# Mutating a nanobody against PTPN20

The target was human tyrosine-protein phosphatase non-receptor type 20 (PTPN20).

Target sequence: IMQEFMALELKNLPGEFNSGNQPSNREKNRYRDILPYDSTRVPLGKSKDYINASYIRIVNCGEEYFYIATQGPLLSTIDDFWQMVLENNSNVIAMITREIEGGIIKCYHYWPISLKKPLELKHFRVFLENYQILQYFIIRMFQVVEKSTGTSHSVKQLQFTKWPDHGTPASADSFIKYIRYARKSHLTGPMVVHCSAGIGRTGVFLCVDVVFCAIVKNCSFNIMDIVAQMREQRSGMVQTKEQYHFCYDIVLEV

Starting nanobody, numbered sequentially: QVQLVETGGGLVQPGGSLRLSCTASGFTFSSYRMNWVRQAPGKGLEWLSGISSSGGSTDYEDSVKGRFTISRDNAKNTLYLQMNSLQPDDTAVYFCAKEGSWTLDSYPDYFDSWGQGTQVTVSS

Here is the predicted structure of the unmutated complex.
Amino acid sequence: IMQEFMALELKNLPGEFNSGNQPSNREKNRYRDILPYDSTRVPLGKSKDYINASYIRIVNCGEEYFYIATQGPLLSTIDDFWQMVLENNSNVIAMITREIEGGIIKCYHYWPISLKKPLELKHFRVFLENYQILQYFIIRMFQVVEKSTGTSHSVKQLQFTKWPDHGTPASADSFIKYIRYARKSHLTGPMVVHCSAGIGRTGVFLCVDVVFCAIVKNCSFNIMDIVAQMREQRSGMVQTKEQYHFCYDIVLEV
Amino acid sequence: QVQLVETGGGLVQPGGSLRLSCTASGFTFSSYRMNWVRQAPGKGLEWLSGISSSGGSTDYEDSVKGRFTISRDNAKNTLYLQMNSLQPDDTAVYFCAKEGSWTLDSYPDYFDSWGQGTQVTVSS
């Protein structure tokens, strides 16, 4: 396991970060050093505007699994985030962070606070239609309305609330149930998955989701290959050796 | 057919106590983890507490820890919630919820059954 992670870390991947490094886009990045590749970044609208987000396509046993891996939205990028969700017809957002962890802001509260008042954005209105606070995660049902057309889209957000401030969860069971529920909830478009930076916990989610899908279909899988595929499409996916080991730990519990 | 029937709700003053009961039928009660959830007026569902199939392990949401006690009697197919030090914010409909069975190729809702609920009102 450790040798696999070190081999992934030593691999030089070709790719450019020109869009994320443009001066006009630097304020749109939560972390200056965590950027999408130009070739796989998610464009916004016809002008292909910038958001810190990457398309991820993982192939295993002839099946393709499609995701958007992204950072936790900033106050200044909330409109862009919802535009991305709508334009890609995504119906699931997996959020693998609390808004504040250890006194540090990890993600802005980009959704409406209450059932009473929608979130008013420049081009969109987001309604919280229902929520359920569960032991390990929160389910939020949104209706997102584009103001100019009146077109609406249903989005389910699943916020995992039990990732510890340091390391990985001691019990894999809660995270397994979270991932399976997210997969069950998926209907359209790529799953949008984010944590704070969109590479660590997000990478674990994507890896484990693919592995569980393979197990259900009695297909083979290779965690190193899955992580290698992700890293070709967003730099640094599965950020630490502890997170990489956790991918194996979760699979062994199944 | 799975049935869960909650009783024991009512009107109580702040600081008061209530004991809720949930009678289960249509499944092997002793084989499943059971939960209490609530829904306050104009709010979403909130998980409060869970108890293992044997009753040996319990968990609580932080805001009710120390005030609420979950228990079960597997011989009577009954789940209980003892609620002490009730506050106006505890006003809600309280539901008994059966946790779903998990397999990798079965993707249940988090709770696969619950009752119609019992109203708890805390006011002076």

All structures and effects below came from comparing computed predictions, not from measurements.

## Candidate 1: Q82→L and Y107→L

The binder's framework Q82 had no stable target contact. Y107, in CDR3, rested against target R180, R183 and K184, with a backbone hydrogen bond to K184. Here is what the pair did: it kept predicted affinity about the same, so the starting design remained the current lead. L107 retained all but the R183 contact, suggesting that the ring was dispensable.

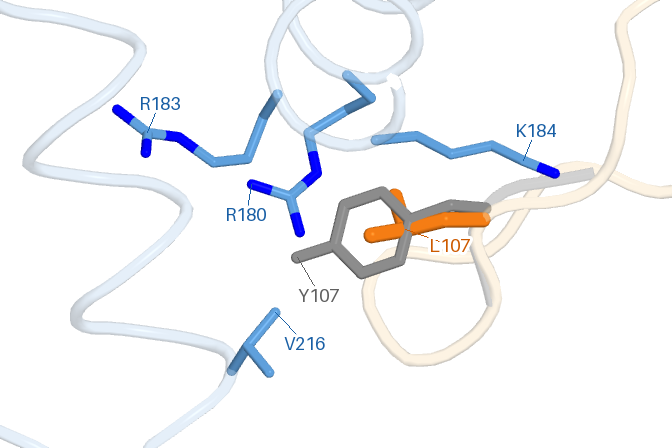
Y107→L beside target R180, R183 and K184, with the old side chain gray, the new one orange and target residues blue. Dashes in these pictures mark polar contacts in a single prediction; only those that persist from model to model count as bonds in the text.

## Candidate 2: R33→S, W102→Y and P108→Y

CDR1's R33 hydrogen-bonded to target Q135. In CDR3, W102 lay against target K177, and P108 grazed target Y181 and K184. These mutations left a roughly equal predicted binder and were dropped. S33 lost its contact, Y102 moved to target I176 and R180, and Y108 brushed target K177 and Y181. Gains and losses may have cancelled.

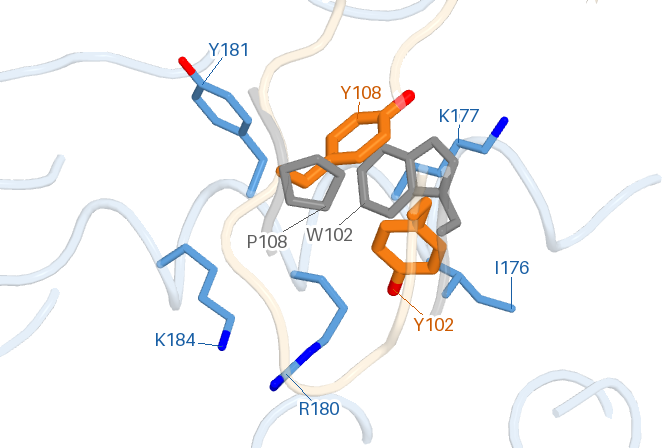
W102→Y and P108→Y beside target I176, K177, R180 and Y181.

## Candidate 3: S101→R, D105→Y and Y107→L

Within CDR3, S101 had no lasting contact, D105 touched target V216, and Y107 lay along target R180, R183 and K184. Once mutated, the nanobody was predicted to bind far more tightly and became the current lead. R101 found no partner, Y105 touched V216, and L107 held R180 and K184. Tyrosine may suit the nonpolar valine better than aspartate did, but the mutations' individual contributions were not separated here.

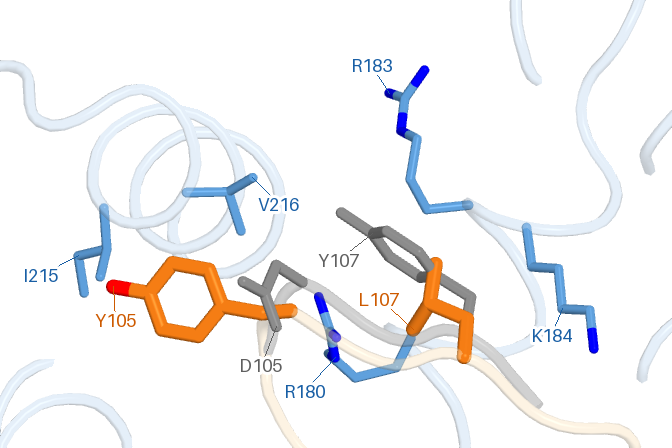
D105→Y and Y107→L beside target R180, K184 and V216.

## Candidate 4: L107→Y

Binder L107 contacted target R180 and K184. What restoring tyrosine produced was much weaker predicted binding, so leucine stayed. Y107 touched only K184, without the backbone hydrogen bond, and its CDR3 neighbors L104 and Y105 lost contacts. Since the swap seemed neutral in candidate 1, leucine's advantage probably depended on R101, Y105 or both.

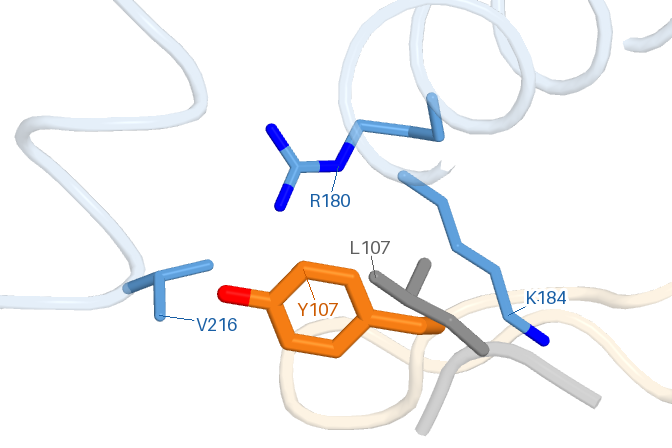
L107→Y beside target R180, K184 and V216.

## Candidate 5: E61→A

Framework E61 made no regular contact with the target. As for what alanine did, it probably lowered predicted affinity, and the current lead stood. A61 had no partner either, so the contacts offered no explanation.

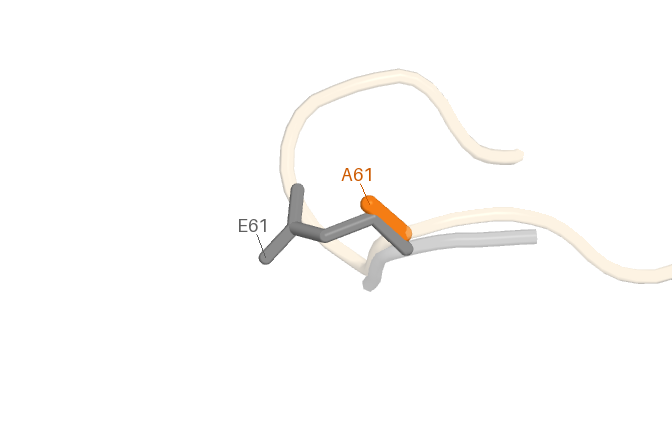
E61→A, with no target residue close enough to draw.

## Candidate 6: R33→Y

CDR1's R33 formed a hydrogen bond with target Q135. Tyrosine left the nanobody a far weaker predicted binder and was discarded. Y33 also bonded to Q135, but binder D59 lost its packing against that residue. Because serine was tolerated within candidate 2, poor accommodation of the ring seemed likelier than a need for positive charge.

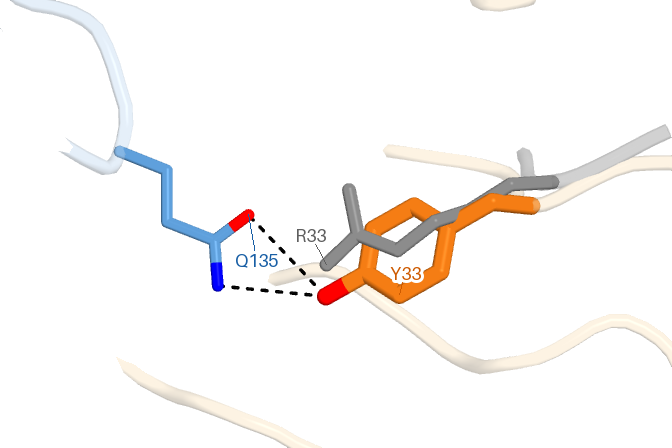
R33→Y beside target Q135.

## Candidate 7: W102→Y

In the current lead, CDR3's W102 only skimmed target K177 and R180. With tyrosine in place, the nanobody was expected to bind far more loosely, so tryptophan stayed. Y102 settled against target I176, R180 and V254, but binder L104 and L107 lost their packing with R180, and L107 lost its hydrogen bond to target K184. Tyrosine may have displaced more valuable contacts, a cost not evident in candidate 2's different loop.

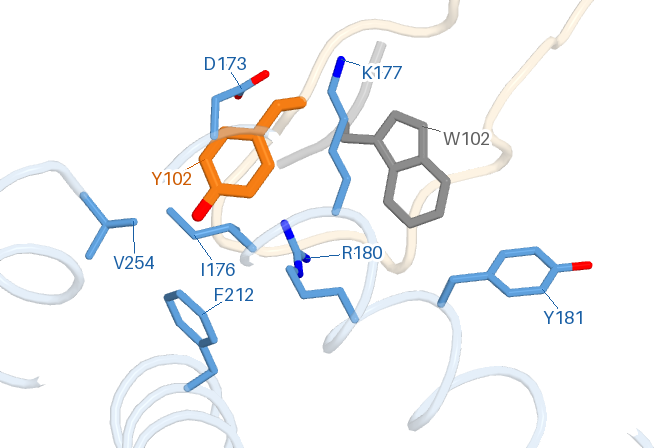
W102→Y beside target I176, K177, R180 and V254.

## Candidate 8: N35→S and K43→E

CDR1's N35 lacked a stable contact, while framework K43 grazed target L115 and Y131. What this pair produced was weaker predicted binding, and it was set aside. S35 remained unengaged and E43 hydrogen-bonded to Y131. CDR3 gained backbone bonds to target Y181, but packing by binder D59 and L104 diminished, which perhaps outweighed those gains.

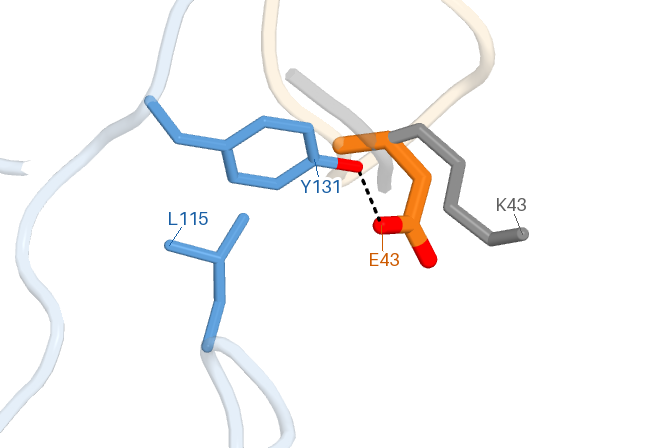
K43→E beside target L115 and Y131.

## Candidate 9: L45→R and E61→A

Framework L45 paired backbone to backbone with target Y131 and I133 and leaned on target Q132; E61 had no partner. Here is what these mutations did: they raised predicted affinity, and both entered the current lead. R45 kept the backbone bonds but lost the Q132 contact, and A61 remained unengaged. Since E61→A alone was probably harmful, arginine likely supplied the gain, although the contacts did not show how.

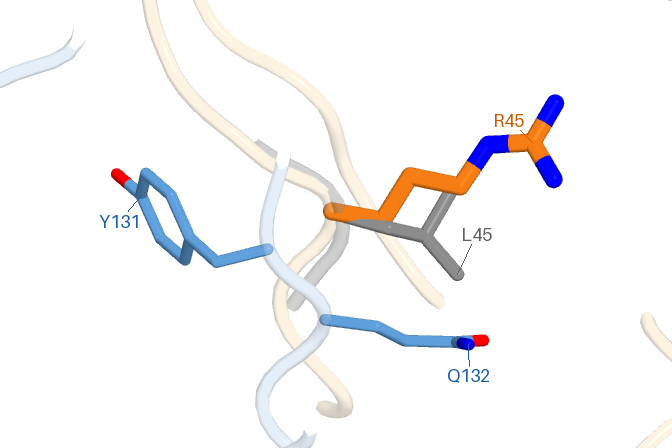
L45→R beside target Y131 and Q132.

## Candidate 10: N35→S, R45→L and L107→Y

Binder N35 had no lasting contact, R45 paired with the target strand, and L107 touched target R180, Y181 and K184. The mutations left a much weaker predicted binder, and none was kept. The complex could not be modelled reliably, so new contacts were unknown. The loss agreed with candidates 4 and 9 without implicating any single mutation.

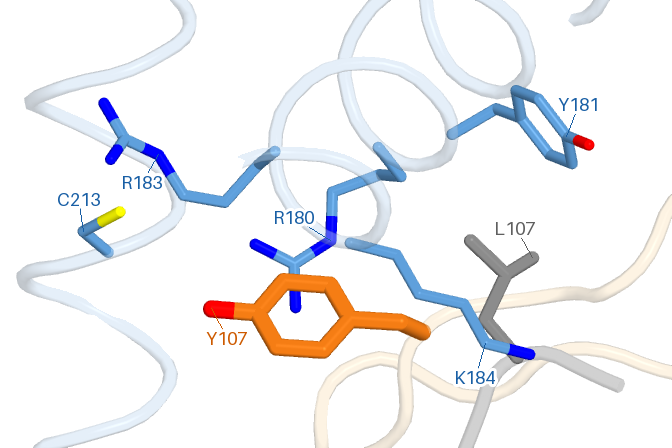
L107→Y beside target R180, Y181 and K184.

## Candidate 11: D109→E

CDR3's D109 formed a salt bridge with target K184. Once glutamate replaced it, the nanobody was predicted to bind much as before, and the current lead was unchanged. E109 preserved the bridge, suggesting that either acid could reach the flexible lysine.

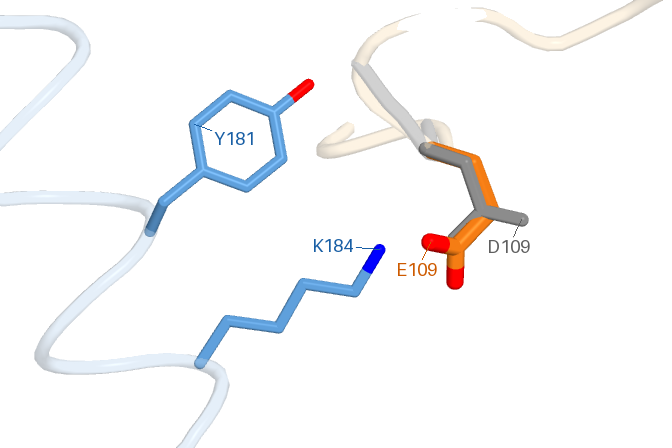
D109→E beside target Y181 and K184.

## Candidate 12: K43→E, L48→V and D109→E

In the framework, K43 brushed target L115 and Y131, and L48 had no stable contact; CDR3's D109 paired with target K184. What the combination produced was slightly tighter predicted binding, and all three joined the current lead. E43 hydrogen-bonded to Y131, V48 found no partner, and E109 kept the salt bridge. The new bond may have helped, but it also appeared in candidate 8, so it did not guarantee improvement.

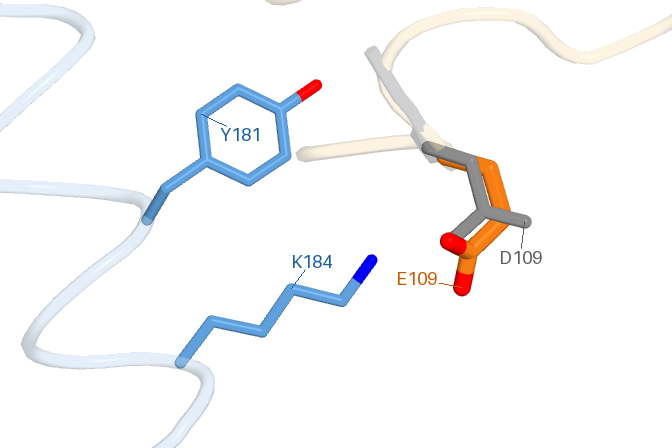
D109→E beside target Y181 and K184.

## Candidate 13: L104→W

CDR3's L104 nestled among target R180, F212, I215 and V254. As for what tryptophan did, it kept predicted affinity roughly level, so leucine stayed. W104 touched target I176, F212, E253 and V254 and made a backbone hydrogen bond to R180, while binder Y105 lost target V216. The larger side chain apparently traded contacts without net benefit.

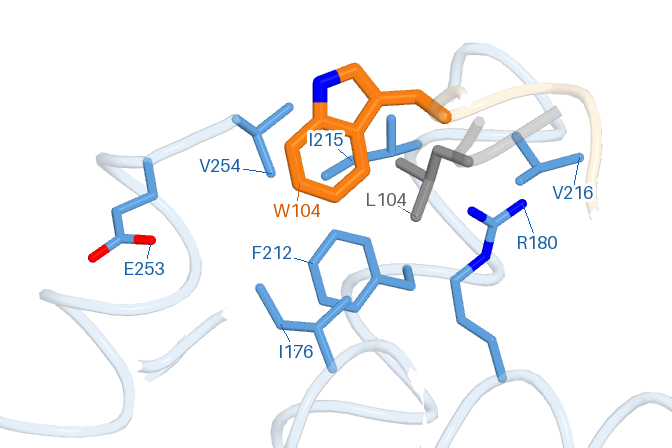
L104→W beside target I176, F212, I215 and V254.

## Candidate 14: E99→Q

CDR3's E99 formed a salt bridge with target K177. Glutamine left the nanobody a weaker predicted binder and was not kept. Q99 scarcely reached K177, and nearby loop contacts shifted. Because glutamine is similar in size but neutral, the lost charge pair was the likely cause.

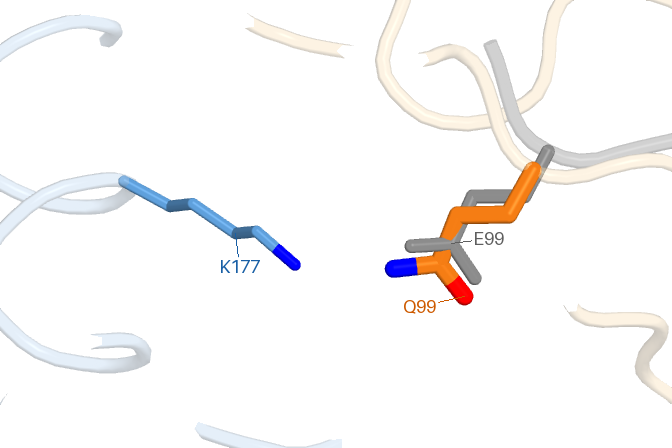
E99→Q beside target K177.

## The resulting design

Candidate 12 was the best overall, with predicted binding far stronger than at the start. It carried K43→E, L45→R, L48→V, E61→A, S101→R, D105→Y, Y107→L and D109→E.

Final sequence: QVQLVETGGGLVQPGGSLRLSCTASGFTFSSYRMNWVRQAPGEGREWVSGISSSGGSTDYADSVKGRFTISRDNAKNTLYLQMNSLQPDDTAVYFCAKEGRWTLYSLPEYFDSWGQGTQVTVSS

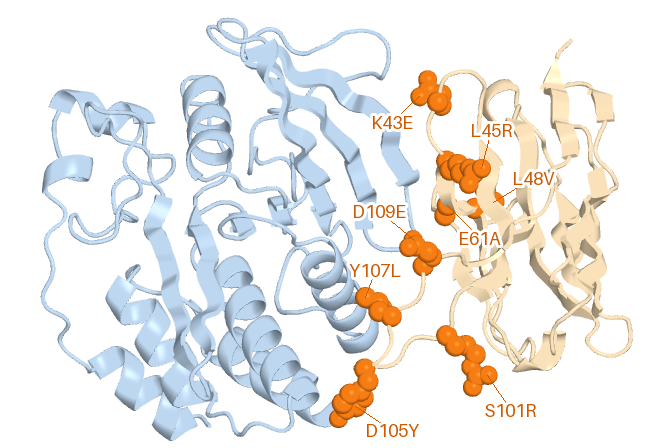
The final complex, with the target pale blue, the binder pale orange and mutated side chains as orange spheres.

## What PTPN20 wanted from a binder

The modelled interface rested on two regions. Binder positions 44, 45 and 47 made backbone hydrogen bonds to the target strand at Y131 and I133, while binder R33 and D59 held nearby target Q135. Here the predictions appeared to favor arginine at binder position 45.

Against the target's helices, they favored a CDR3 combining acids with hydrophobic side chains: glutamate at 99 for target K177, either acid at 109 for target K184, tryptophan at 102, and leucine or tryptophan at 104 for target F212 and V254. Leucine at 107 was favored alongside binder R101 and Y105.

With that loop in place, the predictions argued against neutralizing binder position 99 or placing tyrosine at 33, 102 or 107. Each of those tyrosines touched the target, but cost other binder residues contacts of their own.